Antibody substitutions against a Micrarchaeota carrier domain

The starting design is an antibody Fv that sits across helices and loops of a carrier domain-containing protein from unclassified Candidatus Micrarchaeota. Every structure and outcome here is computed, and none has been checked in the laboratory.

Target sequence: MSNTTKLAGIITGILGVTEKELRDDRKVGEIPNWDSFNNLQIITSVEEAFGVHFTTDEIINAATYGDVKRLLEKHGVKMD

Starting design: VH: DVQLQESGPGLVKPSQSLSLTCTVTGYSITSGNEWNWIRQFPGNELEWMGYISSGGITRYNPSLKSRISITRDTSKNQFFLQLNPVTTEDTATYYCARMNILRGIFDYWGQGTLVTVSA VL: DIKMTQSPSLMSASPGEKVTMTCSASSSINNVYWYQQKPRSSPKPWIYLTSKLASGVPARFSGSGSGTSYSLTISSMEAEDAATYYCQQALNSQITFGAGTKLEIK

Binder residues are marked HC (heavy chain) or LC (light chain), and unmarked residues belong to the target. Numbering runs sequentially along each chain and follows no antibody scheme.

HC Arg59 forms a salt bridge with Asp35, HC Tyr51 hydrogen-bonds to the same aspartate, and HC Glu34 hydrogen-bonds to Ser36. Both chains surround Phe37. HC Leu102 lies on a nonpolar patch, while the LC also reaches Leu40, Thr56 and Asp57. Each step makes one substitution in the reference, meaning the best design so far, and is judged against it.

1. What does phenylalanine in place of HC Ile101, in CDR-H3, do? Prediction: computed binding goes down sharply. Isoleucine rests against Ser36, whereas the ring also reaches Val28, Gly29, Trp34, Asp35 and Asn39. However, HC Leu102 loses Val28 and Ala62, and HC Arg103 loses Ile60. The bulkier side chain seems to gain its contacts at its neighbours' expense.

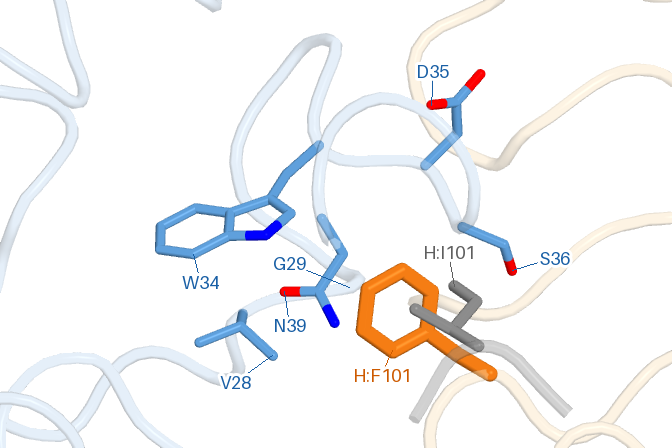
Phenylalanine (orange) in place of HC Ile101 (gray), with target residues including Val28, Trp34 and Ser36 in blue. Each close-up shows one of several predicted models, with close polar atoms joined by dashes; the discussion ignores those that don't recur across predictions.

2. How does tyrosine in place of HC Ser54, in CDR-H2, fare? Prediction: the variant is inferior by the score. Serine only grazes Gly29, while tyrosine lies against Gly29 and Glu30 and hydrogen-bonds to their backbone. HC Ile101 meanwhile loses Ser36, suggesting that making room for the ring disturbs a more useful fit.

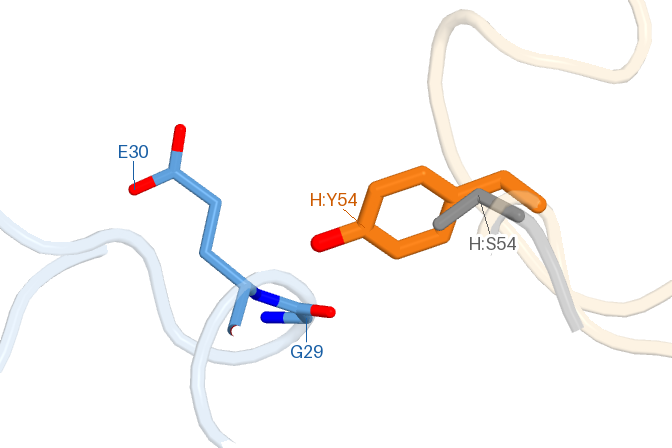
Tyrosine in place of HC Ser54, beside target Gly29 and Glu30.

3. What follows from glycine in place of HC Arg103, in CDR-H3? Prediction: computed affinity falls steeply. Arginine leans on Ile60, but glycine merely brushes Leu40 and the binder shifts. CDR-H2 gains contacts with Gly29, Glu30 and Asp35, yet the HC Arg59 salt bridge breaks and HC Trp48 leaves Phe37. Losing the side chain and loosening the loop may both contribute.

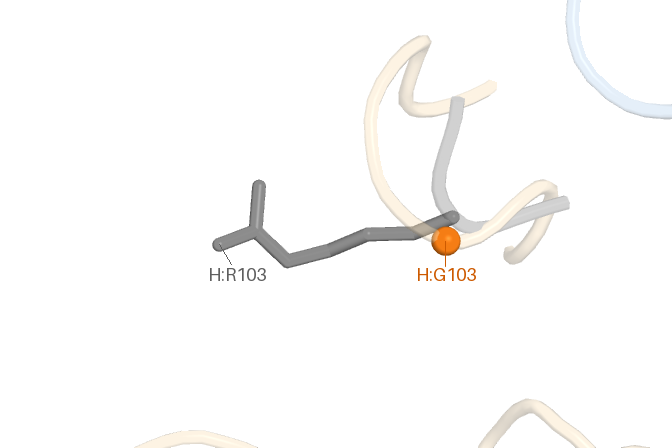
Glycine in place of HC Arg103, with the reference binder overlaid on the variant's pose.

4. What about glutamine in place of HC Met99, also in CDR-H3? Prediction: the variant is expected to bind more weakly. Methionine sits against Ser36, whereas the more polar glutamine finds no lasting partner. Contacts appear at Gly29, Asn33 and Asp35, but HC Trp48 and LC Ala90 lose Phe37, and HC Leu102 loses Ala62. Methionine probably supports the surrounding nonpolar packing.

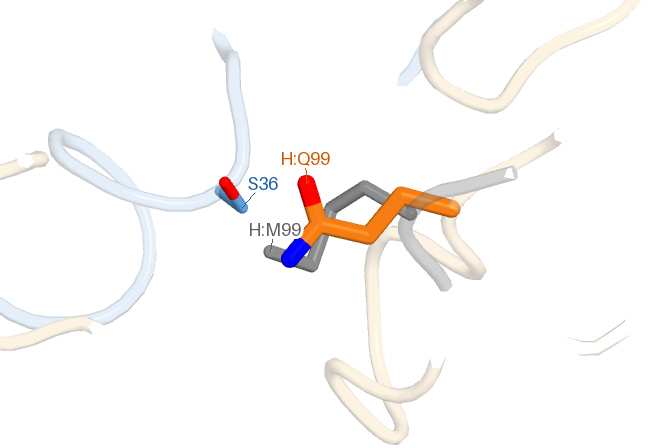
Glutamine in place of HC Met99, shown with target Ser36.

5. What happens with asparagine in place of HC Leu102, in the same loop? Prediction: computed binding goes far down. Leucine covers Val28, Ile60, Ala62 and Ala63, and with asparagine the binder cannot be placed reliably. A polar amide is presumably a poor match for side chains that offer it no hydrogen bonds.

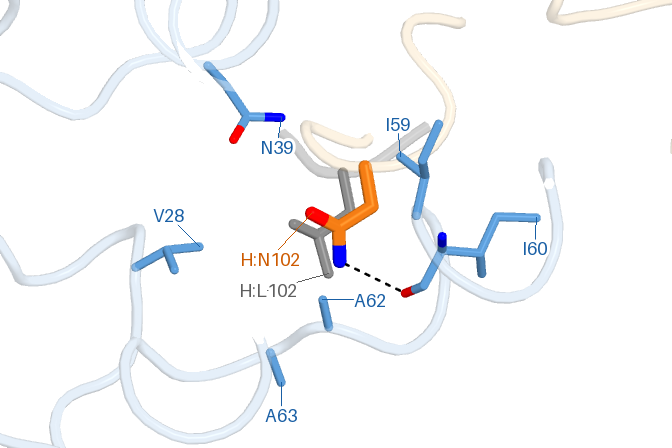
Asparagine in place of HC Leu102, with target residues including Val28, Ile60, Ala62 and Ala63.

6. What does asparagine in place of LC Ser93, in CDR-L3, do? Prediction: the substitution is harmless but brings no clear gain, so the reference keeps serine. Serine rests against Phe37, which asparagine hardly touches. New contacts may compensate: HC Tyr51 settles against Asp35, HC Ile101 meets Asn39, and HC Ser54 hydrogen-bonds to the Gly29 backbone.

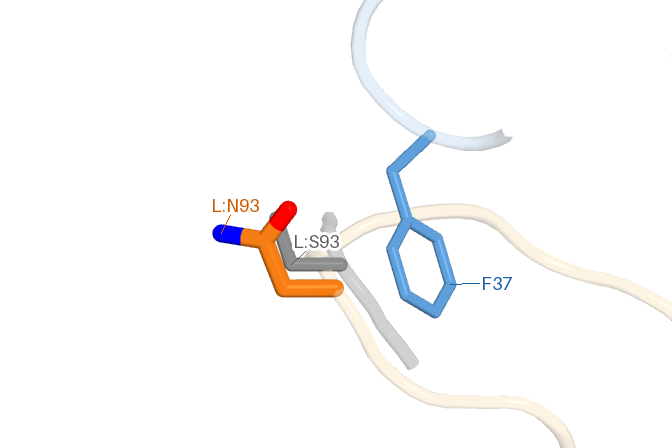
Asparagine in place of LC Ser93, beside target Phe37.

7. How does lysine in place of LC Tyr48, in the framework, fare? Prediction: it is far inferior by the score. Tyrosine only skims Thr56 and Ile60, and lysine holds no steady contact. The binder moves, gaining contacts at Gly29, Asn33 and Asp35, but HC Leu102 leaves Ile60 and Ala62 and HC Met99 leaves Ser36. The ring may help position CDR-H3 despite touching the target so lightly.

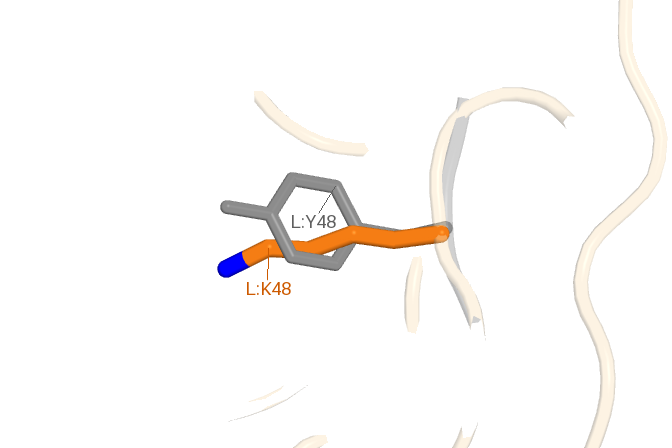
Lysine in place of LC Tyr48, with the reference binder overlaid on the variant's pose.

8. What about aspartate in place of LC Ile95, in CDR-L3? Prediction: the substitution is very harmful. Isoleucine forms part of the wall around Phe37, and the aspartate variant has no dependable placement on the target. Burying a negative charge against a nonpolar ring is likely to be costly.

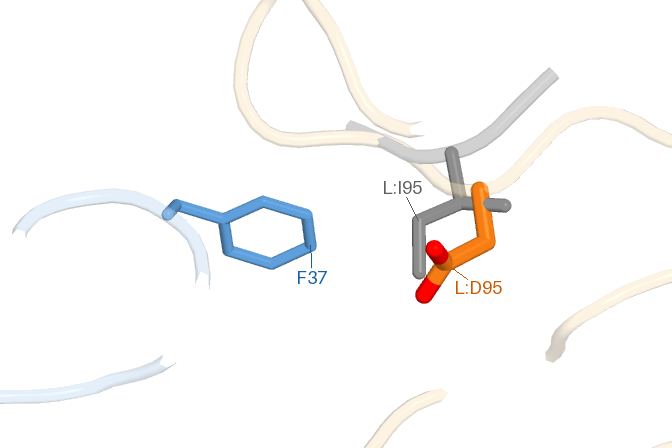
Aspartate in place of LC Ile95, shown with target Phe37.

9. What follows from threonine in place of HC Arg59, in CDR-H2? Prediction: modelled affinity falls a long way. Arginine both pairs with Asp35 and lies against Phe37, and with threonine the pose becomes uncertain. A short, neutral side chain probably cannot fill either role.

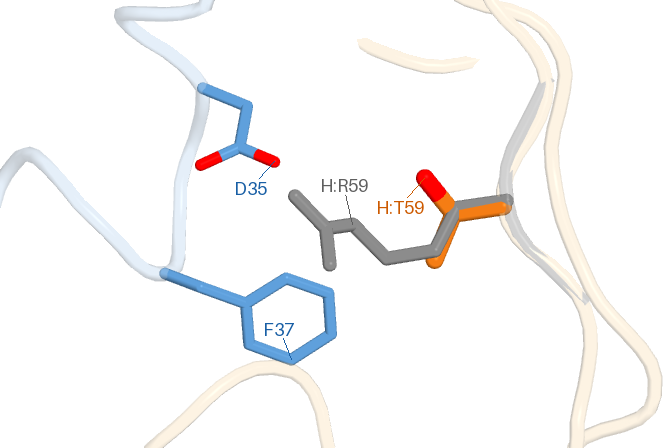
Threonine in place of HC Arg59, overlaid on the reference pose with target Asp35 and Phe37.

10. And what about glutamine in place of HC Arg59? Prediction: this too is far inferior by the score. Glutamine is longer than threonine, yet keeps neither the Asp35 salt bridge nor the Phe37 contact. HC Ile57 gains Asn33, but HC Trp48 and LC Ala90 lose Phe37 and HC Met99 loses Ser36. Together, these variants suggest that the position needs arginine's combination of charge and reach.

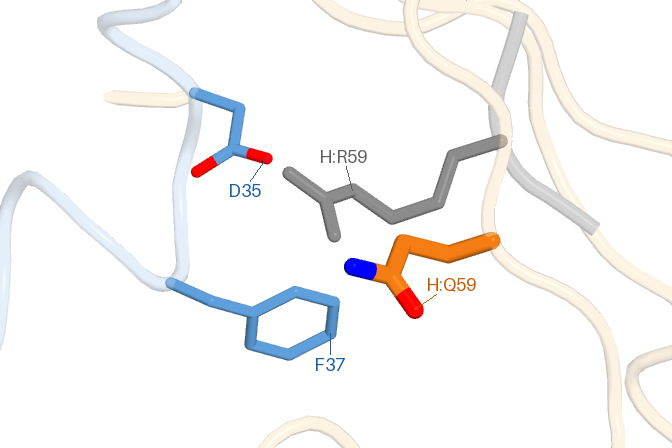
Glutamine in place of HC Arg59, with target Asp35 and Phe37.

11. What happens with asparagine in place of HC Ile101, in CDR-H3? Prediction: the variant is expected to bind much more weakly. Where isoleucine sits against Ser36, asparagine yields no trustworthy pose. Taken with the phenylalanine result, this points to a site that prefers a nonpolar side chain of moderate size.

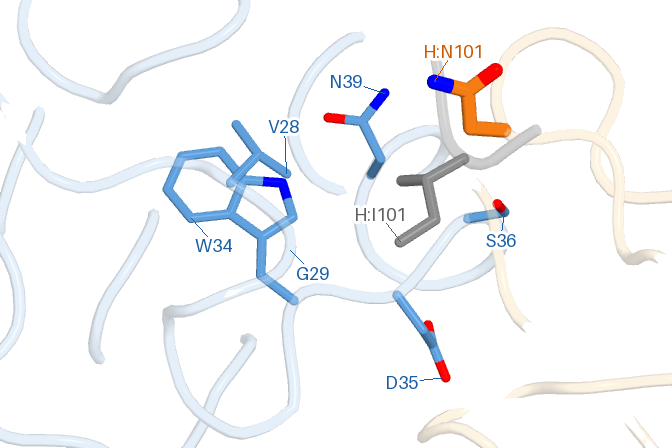
Asparagine in place of HC Ile101, with target residues including Trp34, Asp35 and Ser36.

12. What does serine in place of LC Lys52, in CDR-L2, do? Prediction: computed affinity rises, and this variant becomes the reference. Lysine touches Thr56 and forms a salt bridge with Asp57. Serine gives up the bridge but stays against Thr56 and hydrogen-bonds to it, and LC Tyr48 also closes on Thr56. Exposed salt bridges often contribute little, so a closer fit may outweigh this one.

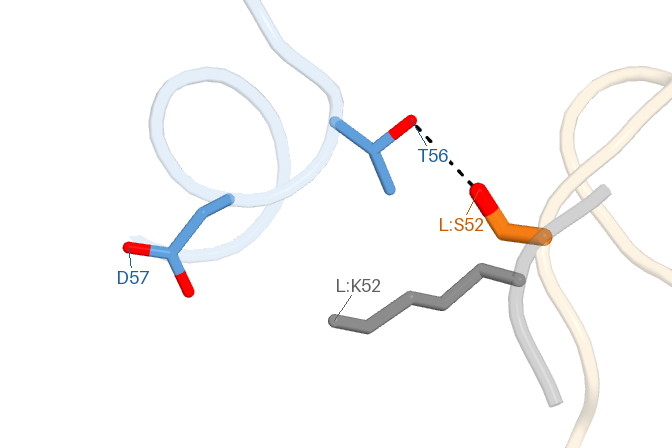
Serine in place of LC Lys52, beside target Thr56 and Asp57.

13. With LC Ser52 present, how does phenylalanine in place of HC Ile101 fare? Prediction: it is again very harmful. The ring spreads beyond Ser36 to the same residues as in step 1. LC Asn30 gains Thr44, but HC Leu102 loses Val28 and Ala62, and HC Met99 loses Ser36. The apparent crowding in CDR-H3 persists.

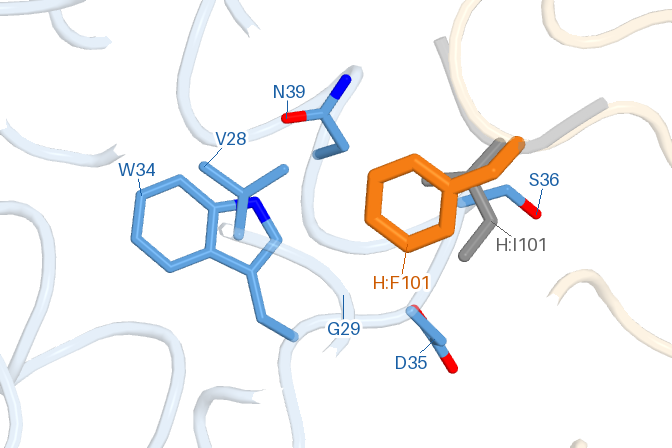
Phenylalanine in place of HC Ile101, with target residues including Val28, Ser36 and Asn39.

14. What follows from isoleucine in place of HC Gly55, in CDR-H2? Prediction: computed binding goes up, and the substitution joins LC Ser52 in the reference. Glycine has no stable contact, whereas isoleucine reaches Glu30, plausibly using the nonpolar part of that residue. HC Glu34 also settles against Asp35. The gain comes even though Thr56 loses its LC Tyr48 contact and its hydrogen bond with LC Ser52.

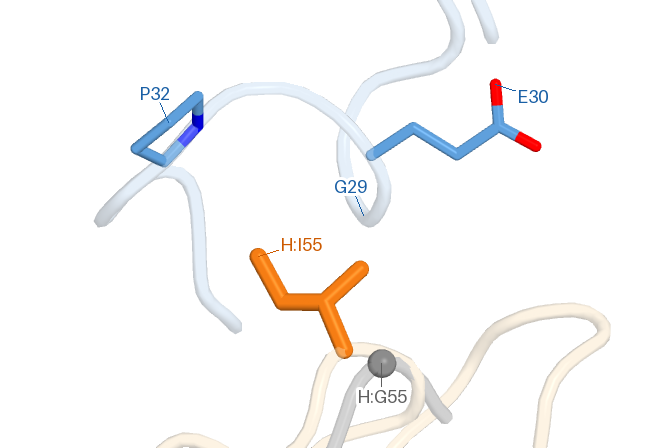
Isoleucine in place of HC Gly55, near target Gly29, Glu30 and Pro32.

15. With HC Ile55 present as well, what does phenylalanine in place of HC Ile101 do? Prediction: modelled affinity falls sharply once more. The ring again extends from Ser36 to Val28 and its other earlier partners, and HC Leu102 again loses Val28. That loss recurs in every background tried, suggesting that the neighbours compete for space.

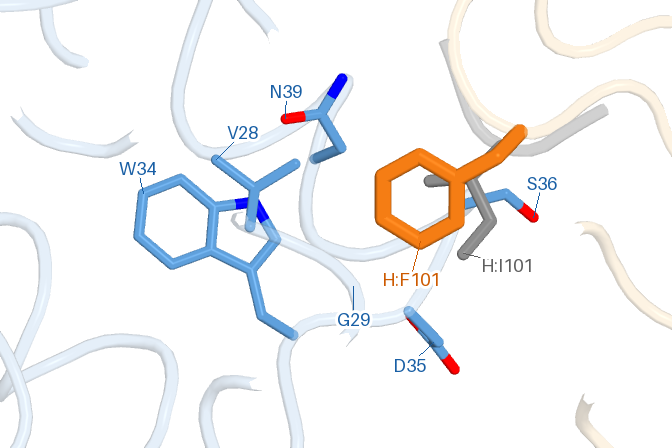
Phenylalanine in place of HC Ile101, with target residues including Val28, Gly29 and Trp34.

16. How does tyrosine in place of HC Ser54 fare next to HC Ile55? Prediction: the variant is expected to bind more weakly. Serine's glancing touch on Gly29 gives way to packing against Gly29 and Glu30, with hydrogen bonds to the Val28 and Glu30 backbone. LC Ser52 regains its bond to Thr56, but HC Glu34 loses its packing against Asp35. As in step 2, HC Ile101 leaves Ser36, which may be the shared cost.

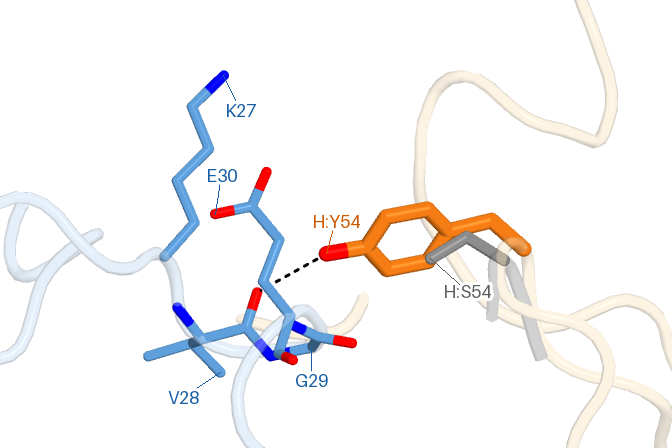
Tyrosine in place of HC Ser54, with target Lys27, Val28, Gly29 and Glu30.

17. What happens with serine in place of HC Ile55? Prediction: computed binding goes down, so isoleucine stays. The Glu30 contact disappears, and serine makes no lasting replacement. With no other contact changing, this supports the idea that isoleucine's own packing explains the gain in step 14.

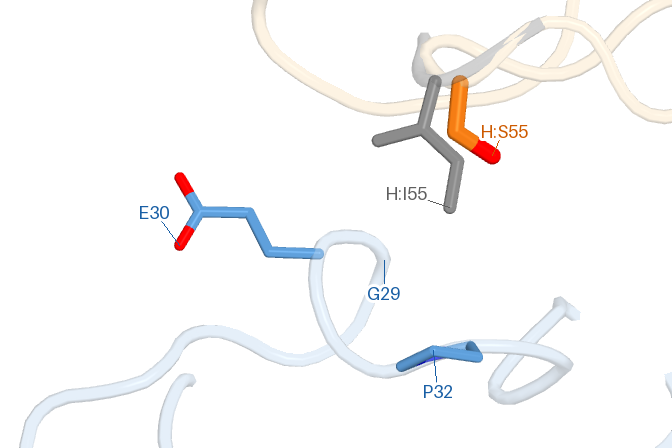
Serine in place of HC Ile55, near target Gly29, Glu30 and Pro32.

18. What about arginine in place of HC Ile57, in CDR-H2? Prediction: computed affinity is essentially unchanged, and the reference stands. Isoleucine just brushes Asn33, while arginine hydrogen-bonds to it. LC Tyr48 returns to Thr56, as does the LC Ser52 hydrogen bond. The contacts do not explain why these additions bring no benefit.

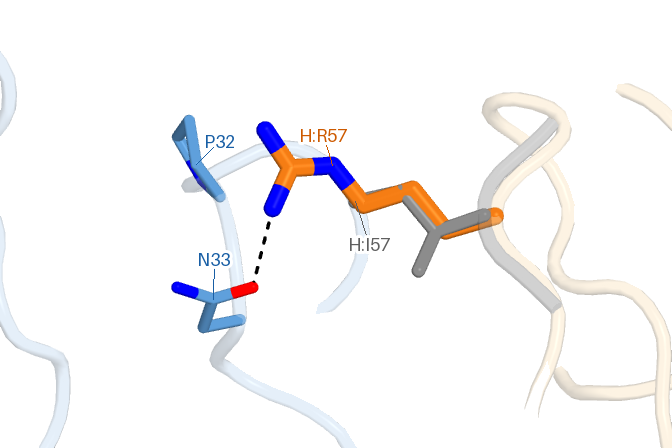
Arginine in place of HC Ile57, beside target Pro32 and Asn33.

The best design overall carries serine in place of LC Lys52 and isoleucine in place of HC Gly55. It is predicted to bind much more tightly than the starting design, and its interface is modelled with confidence.

Final design: VH: DVQLQESGPGLVKPSQSLSLTCTVTGYSITSGNEWNWIRQFPGNELEWMGYISSIGITRYNPSLKSRISITRDTSKNQFFLQLNPVTTEDTATYYCARMNILRGIFDYWGQGTLVTVSA VL: DIKMTQSPSLMSASPGEKVTMTCSASSSINNVYWYQQKPRSSPKPWIYLTSSLASGVPARFSGSGSGTSYSLTISSMEAEDAATYYCQQALNSQITFGAGTKLEIK

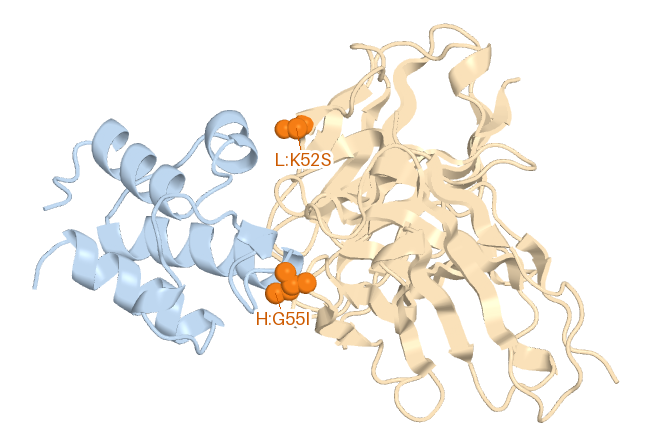
The whole final complex, with the target pale blue, the binder pale orange, and the LC Ser52 and HC Ile55 side chains as orange spheres.

The predictions favor a binder centred on Asp35, Ser36 and Phe37. HC Arg59 supplies a long, positive side chain for Asp35, supported by hydrogen bonds from HC Tyr51 to Asp35 and from HC Glu34 to Ser36. Phe37 suits a largely nonpolar enclosure that includes LC Ile95 and HC Trp48. In CDR-H3, the preferred residues are HC Met99 and the medium-sized HC Ile101 against Ser36, the hydrophobic HC Leu102 on the patch around Val28 and Ile60, and the long HC Arg103 against Ile60.

Around that centre, the predictions favor a small polar serine at LC 52, a branched nonpolar isoleucine at HC 55 and the framework tyrosine at LC 48. Asparagine at LC 93 and arginine at HC 57 are tolerated. The changes to avoid are polar or charged replacements for the central nonpolar residues, neutral ones for HC Arg59, glycine at HC 103, and aromatic rings at HC 54 or HC 101, where new contacts come at the price of existing ones.